# Fitting a helical minibinder to an actinomycete acetyltransferase

This site posed a mixed chemical problem. Exposed aromatic side chains lay close to aspartates and glutamates, flanked by glycine-containing loops. A binder had to cover the greasy patches without leaving the neighboring charges and backbone groups stripped of both water and partners.

The target was a predicted acetyltransferase from Actinomycetes, and the binder was a 67-residue minibinder that approached it with two helices and their connecting loop. All structures here were computer models, and all binding outcomes were predictions drawn from them, not measurements.

Target sequence: MIALVLPAHDRRDSWLESVREFAGATLHGYATFGFEADALADSATFDRWLAREVAQRTEGQDGFVPATVFWIVDDAAPERVLGSIHLRHELNDWLLADGGHVGYGIRPSARGRGVATAALALVIDEARVMGIDRLLLICDADNPASRATIVAAGGELEDVRGAYERYWIRLT

Starting binder: SEEERLQRSIESFKIFLEIYQDNFDSKKEGGLLTPAQQAEYQRELQRKKDAFREFMKERGVEVPFLN

Predicted structure:
Amino acid sequence: MIALVLPAHDRRDSWLESVREFAGATLHGYATFGFEADALADSATFDRWLAREVAQRTEGQDGFVPATVFWIVDDAAPERVLGSIHLRHELNDWLLADGGHVGYGIRPSARGRGVATAALALVIDEARVMGIDRLLLICDADNPASRATIVAAGGELEDVRGAYERYWIRLT
Amino acid sequence: SEEERLQRSIESFKIFLEIYQDNFDSKKEGGLLTPAQQAEYQRELQRKKDAFREFMKERGVEVPFLN
Repeated sequence: MIALVLPAHDRRDSWLESVREFAGATLHGYATFGFEADALADSATFDRWLAREVAQRTEGQDGFVPATVFWIVDDAAPERVLGSIHLRHELNDWLLADGGHVGYGIRPSARGRGVATAALALVIDEARVMGIDRLLLICDADNPASRATIVAAGGELEDVRGAYERYWIRLT
Repeated sequence: SEEERLQRSIESFKIFLEIYQDNFDSKKEGGLLTPAQQAEYQRELQRKKDAFREFMKERGVEVPFLN
């Protein structure tokens, strides 16, 4: 069964392996913005990243919103990080324009097994507990897997803007 | 004021774009990106710029550094 855990040292090595599997592809949902992926293997750099993510759960700085990053695991092998899902607790203007509330990435070796769908359902539960009324999700227009994930979670199409589609999931 | 809020939004987006660009440049310089990954990175960057420019235009604000 898929579960969400908060980042911590106990799964750091598995998480770093998941980062390396992306092999330069964008780490959607990993919340590593402002850090070099290769540098996160350094223990002090990882500690700085972790401290930033802990602080960001309660307070955003100018231009960044409060947000929580979760690591995705399977209870059958809970030490292995399958990916990451990032929940922004609110939207600023440029997240409202593009990006939305939720980003996620599944390590290549864990794809095609419904992990993203399960993780999205779990993060919806987290958002409900936080008192968020609705979630904005955005997918590329040519990404049927992402669209199917959003629609399965109850996403309702707001509009299509060229290369991407905007969906709202109502939580209340 | 709404003008002040919109100006802060512009400044924060500029900071976000600078960091995004620096991350891309670092990966490209390090040889970590295939041509397809470079193109995807640039499409994502352009999408974010276009979306924000249109969002601000709807509110009567031009953002010259996005042109």

Every change was made in the binder, and each variant was compared with the baseline, the best design up to that point.

## The aromatic face of helix 1

F16I/A51S was predicted to destabilize the complex severely. Binder F16, in helix 1, had packed against target F33 and W94, and isoleucine kept those neighbors while also reaching F64. In helix 2, S51 retained alanine's contact with target A97, touched D98 and hydrogen-bonded to Y164, but the salt bridge from binder K48 to target D98 disappeared. A branched side chain may have replaced the flat ring poorly, although the two changes were not separated.

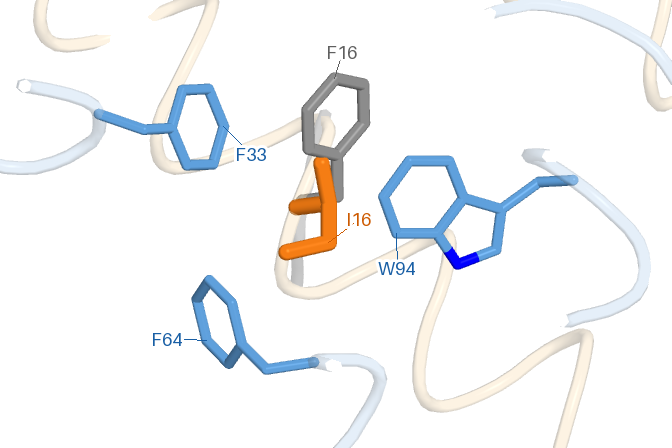
F16I beside target F33, F64 and W94, with the old side chain in gray, the new one in orange and target residues in blue. The close-ups each come from a single predicted structure, whose polar contacts are dashed; the discussion ignores those that don't recur across predictions.

F13H, also in helix 1, was predicted to destabilize the complex greatly. Histidine still lay against target W94, as phenylalanine had. Elsewhere, binder A51 gained contact with target Y164, and binder E58 formed a salt bridge with target R161. The contacts alone did not explain the loss, but a smaller, more polar ring plausibly made a poorer cover for tryptophan.

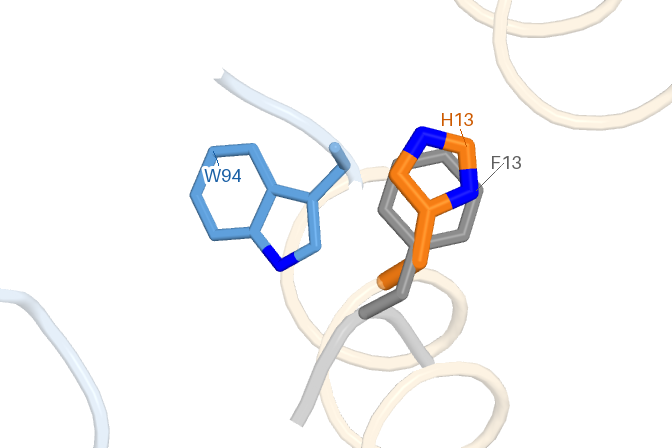
F13H beside target W94.

## Polar contacts along both helices

Y41S left predicted stability essentially unchanged, and the starting design remained the baseline. This helix 2 tyrosine had only grazed target T26, and serine made no lasting contact, so the ring had apparently contributed little.

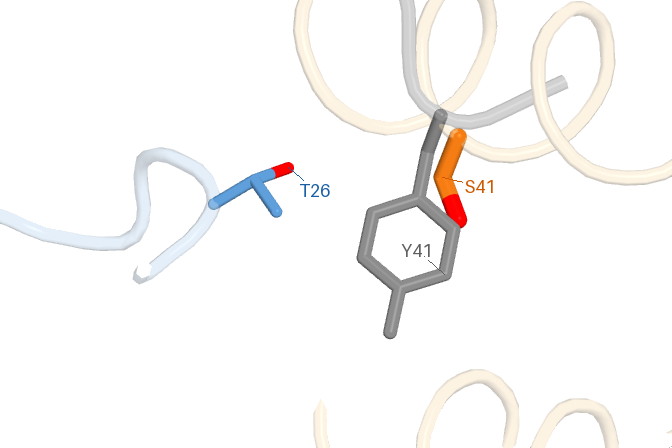
Y41S beside target T26.

For R5D, the prediction was a sharply destabilized complex. Binder R5, near the start of helix 1, had formed a salt bridge with target D93, whereas aspartate found no stable partner. Losing the ion pair and bringing negative charge toward an acidic surface probably both mattered.

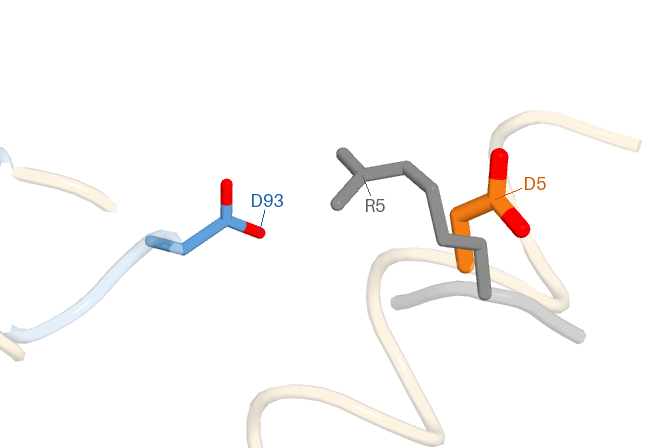
R5D beside target D93.

N23Q/Y41R was predicted to stabilize the complex, and it became the baseline. Binder N23, in helix 1, had only skimmed target F33, G34 and E36. The longer glutamine packed against G34 and hydrogen-bonded to the backbone of G34 and F35. In helix 2, R41 reached the backbone of target G24 with a hydrogen bond, and binder K27 gained a salt bridge to target E36. Long polar side chains seemed suited to these loops, though this variant could not apportion the credit.

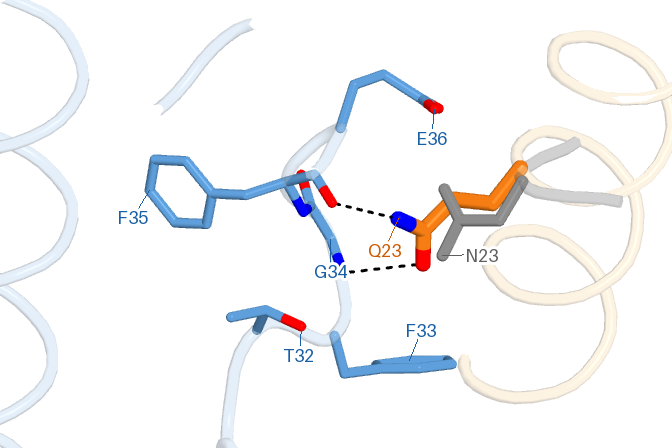
N23Q beside the target loop from T32 to E36.

F55Y made no appreciable difference to predicted stability and was not kept. Tyrosine preserved this helix 2 ring's packing on target D93, L96 and A97 and added a hydrogen bond to D93. That bond may only have repaid the cost of taking the hydroxyl and carboxylate away from water.

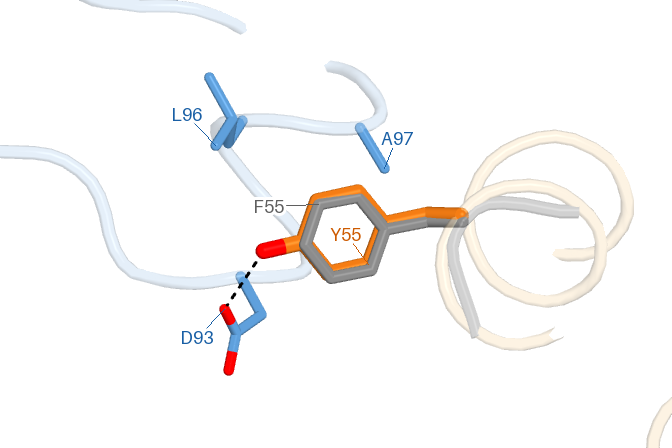
F55Y beside target D93, L96 and A97.

Q23E was likewise predicted to be neutral, so glutamine stayed. Glutamate, which cannot donate hydrogen bonds as an amide does, lost the bonds to the backbone of target G34 and F35 and merely brushed the loop. Those bonds therefore seemed dispensable, which pointed indirectly to R41 as the more useful half of the earlier pair.

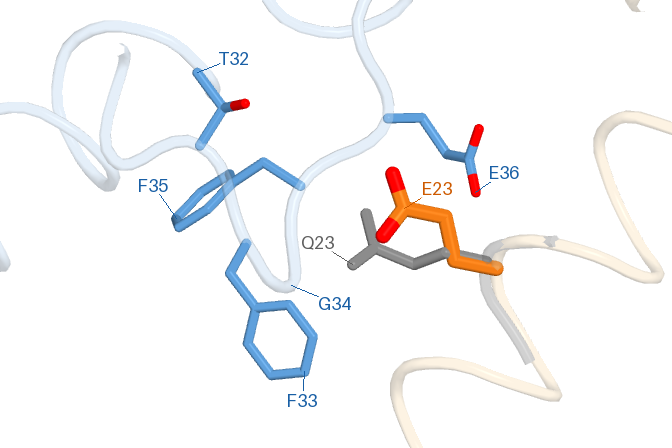
Q23E beside target T32, F33, G34, F35 and E36.

S26G/R41A was predicted to destabilize the complex. Binder S26, in helix 1, had been in marginal contact with target E36, and neither new residue held a steady contact. The hydrogen bond from binder R41 to target G24 was gone, along with binder Q37's packing on G24 and binder K27's salt bridge to target E36. Removing arginine was a plausible cause, but glycine could also have loosened the helix near K27.

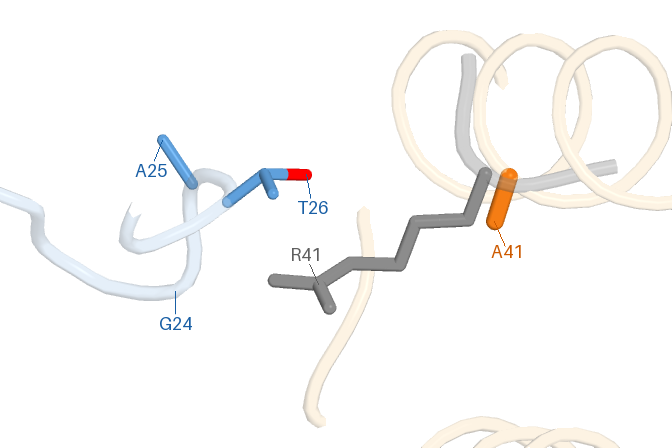
R41A beside target G24, A25 and T26.

With R41K/R47E, the complex was predicted to be heavily destabilized. The binder could no longer be placed reliably, so no new contacts could be read. In the baseline, binder R41 had bonded to the target G24 backbone, while R47, further along helix 2, had paired with target D98 and D140 and rested on Y164. Putting glutamate among those carboxylates was the likelier culprit, though the lysine was never tested alone.

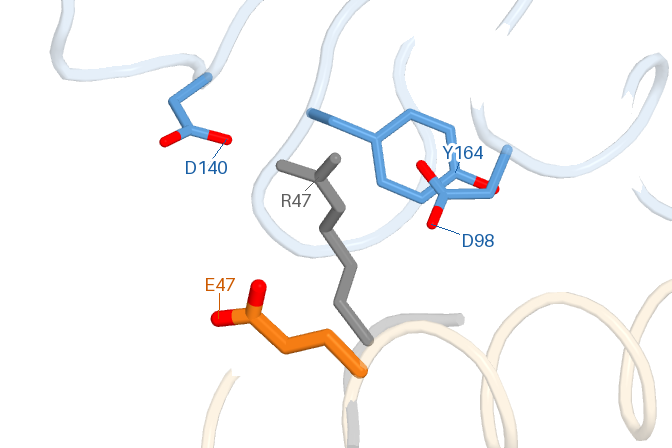
R47E with target D98, D140 and Y164.

Q23H was predicted to make the complex less stable. In place of glutamine's backbone hydrogen bonds, histidine packed on target G34, F35 and E36 and hydrogen-bonded to E36. Since glutamate had shed the same backbone bonds without penalty, the trouble more likely came from fitting a rigid ring against this loop.

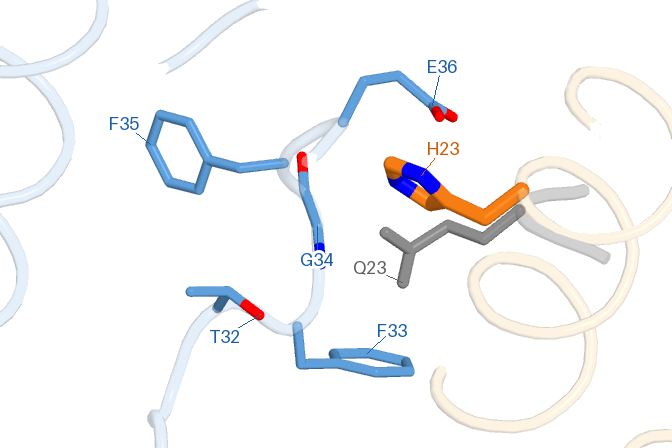
Q23H beside target T32, F33, G34, F35 and E36.

## The core and its rim

S12Q/F52L was predicted to destabilize the complex profoundly. Binder S12, in helix 1, had nestled against target G63 and hydrogen-bonded to W94, whereas glutamine hardly reached G63 and lost the bond. Binder F52, in helix 2, had packed on target D93 and W94, and leucine held neither. Binder Q23 also lost its hold on target G34, while binder Q37 and E44 gained contacts with target A25 and T26, respectively. The binder seemed to have shifted as W94 lost partners, and either change could have been responsible.

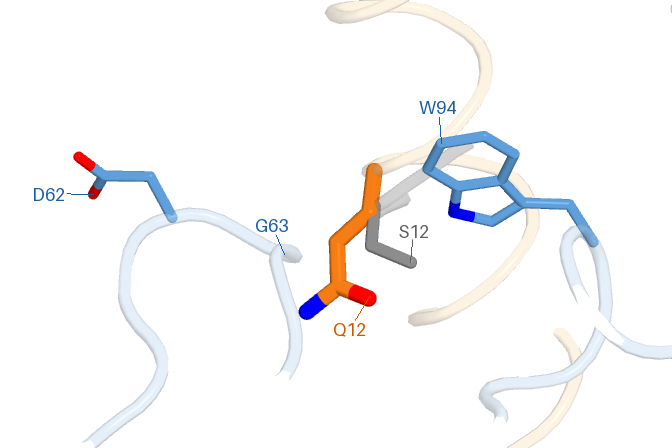
S12Q beside target D62, G63 and W94.

Q23A/S26N left the complex about as stable as the baseline in the prediction and was set aside. Alanine gave up glutamine's packing and backbone bonds, keeping only a faint contact with target E36, and N26 grazed E36 much as serine had. This again suggested that binder position 23 did not need to grip the loop.

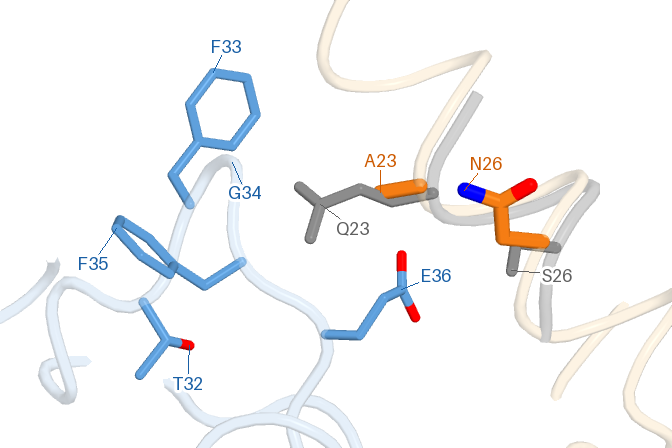
Q23A/S26N beside the target loop from T32 to E36.

The models predicted that K48P would destabilize the complex. Proline touched target D98 but could not replace lysine's salt bridge to it. Binder L33 also came away from target G24, while binder E44 gained packing and a hydrogen bond with target T26. Proline lacks the backbone NH that a helix needs, so distortion of helix 2 may have mattered more than the missing charge.

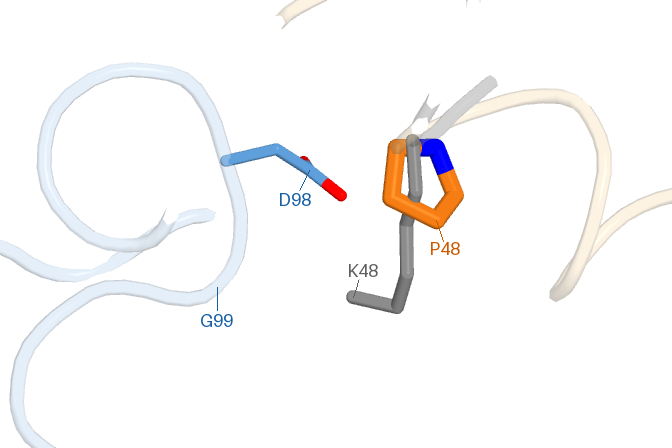
K48P beside target D98 and G99.

E44I was predicted to stabilize the complex and was carried forward into the baseline. This helix 2 glutamate had hydrogen-bonded to target H28 in the starting design, but by now it only skimmed T26 and H28, as did isoleucine. The only contact gained was binder Q37 packing on target A25. The contacts explained little, although removing a poorly paired negative charge near an acidic target may have helped.

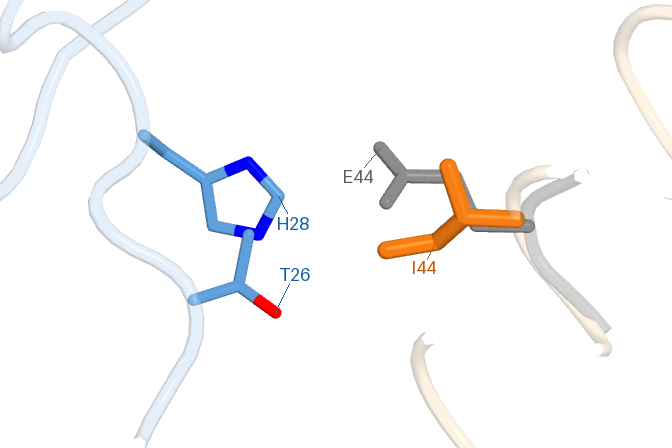
E44I beside target T26 and H28.

## The connecting loop and helix 1

L32K had no clear effect on predicted stability and was not adopted. In the binder's loop, leucine had made only glancing contact with target G24 and D38. Lysine formed a salt bridge with D38, while the one between binder K48 and target D98 disappeared. The gain and loss may have cancelled, or both ion pairs may have been worth little.

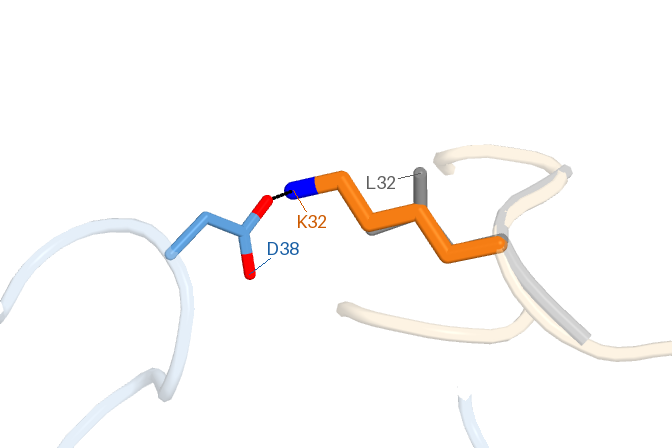
L32K beside target D38.

Y20R/S26N, both in helix 1, was predicted neither to stabilize nor to destabilize the complex, and the baseline stood. Arginine packed on target F33 as tyrosine had, probably helped by its long stem and flat guanidinium group. N26 remained at the fringe of target E36. Binder K48 again lost its salt bridge to target D98 with no net penalty.

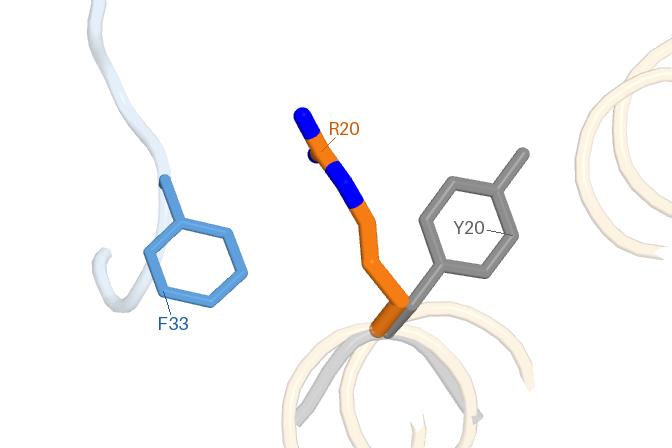
Y20R beside target F33.

F13V/L33K was predicted to destabilize the complex drastically. Valine still touched target W94, and binder K48 now packed there too, but binder S12 lost its contact with target G63 and its hydrogen bond to W94. In the binder's loop, K33 traded leucine's packing on target G24 for a salt bridge to E36, which binder K27 relinquished. Binder I44 gained contact with target T26. As with F13H, a smaller side chain probably covered W94 less well, although L33K may have shared the blame.

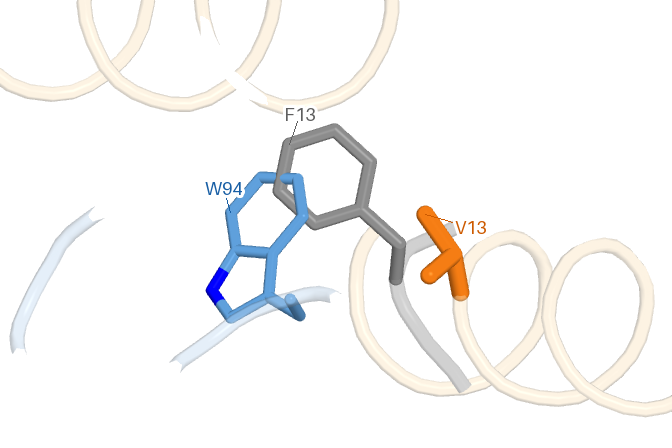
F13V beside target W94.

## What the target asked of a binder

The best design was N23Q/Y41R/E44I, predicted to form a far more stable complex than the starting binder, with a confidently modeled interface.

Final binder: SEEERLQRSIESFKIFLEIYQDQFDSKKEGGLLTPAQQAERQRILQRKKDAFREFMKERGVEVPFLN

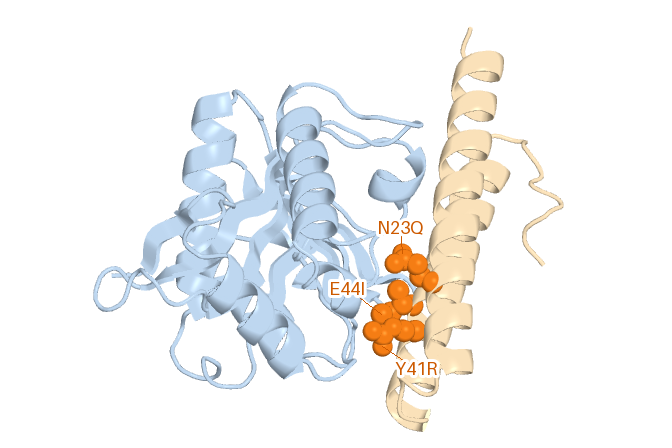
The whole final complex, with the target in pale blue, the binder in pale orange and the side chains that differ from the start as orange spheres.

The predictions favored large hydrophobic rings around target W94 and F33, supplied by binder F13, F16 and F52, with a small hydrogen-bonding serine at binder position 12. The evidence was most direct for F13, since the others were changed only in pairs. At the edges of this core, binder position 55 accepted phenylalanine or tyrosine, and position 20 accepted tyrosine or arginine.

The predictions also favored positive charge facing the target's aspartates: binder R5 at target D93 and, on evidence from a paired change, binder R47 at target D98 and D140. Binder K48's salt bridge appeared less important. Along the rim, the favored residues were a long hydrogen-bond donor at binder position 41, reaching the target G24 backbone, and isoleucine over glutamate at position 44. Binder position 23 tolerated glutamine, glutamate or alanine.

The models argued against smaller or more polar replacements for the rings around target W94, acids at binder positions 5 and 47, histidine at position 23 and proline within helix 2. An added hydrogen bond or salt bridge was not enough to raise predicted stability, so the predictions favored first preserving the aromatic core and the arginines beside it.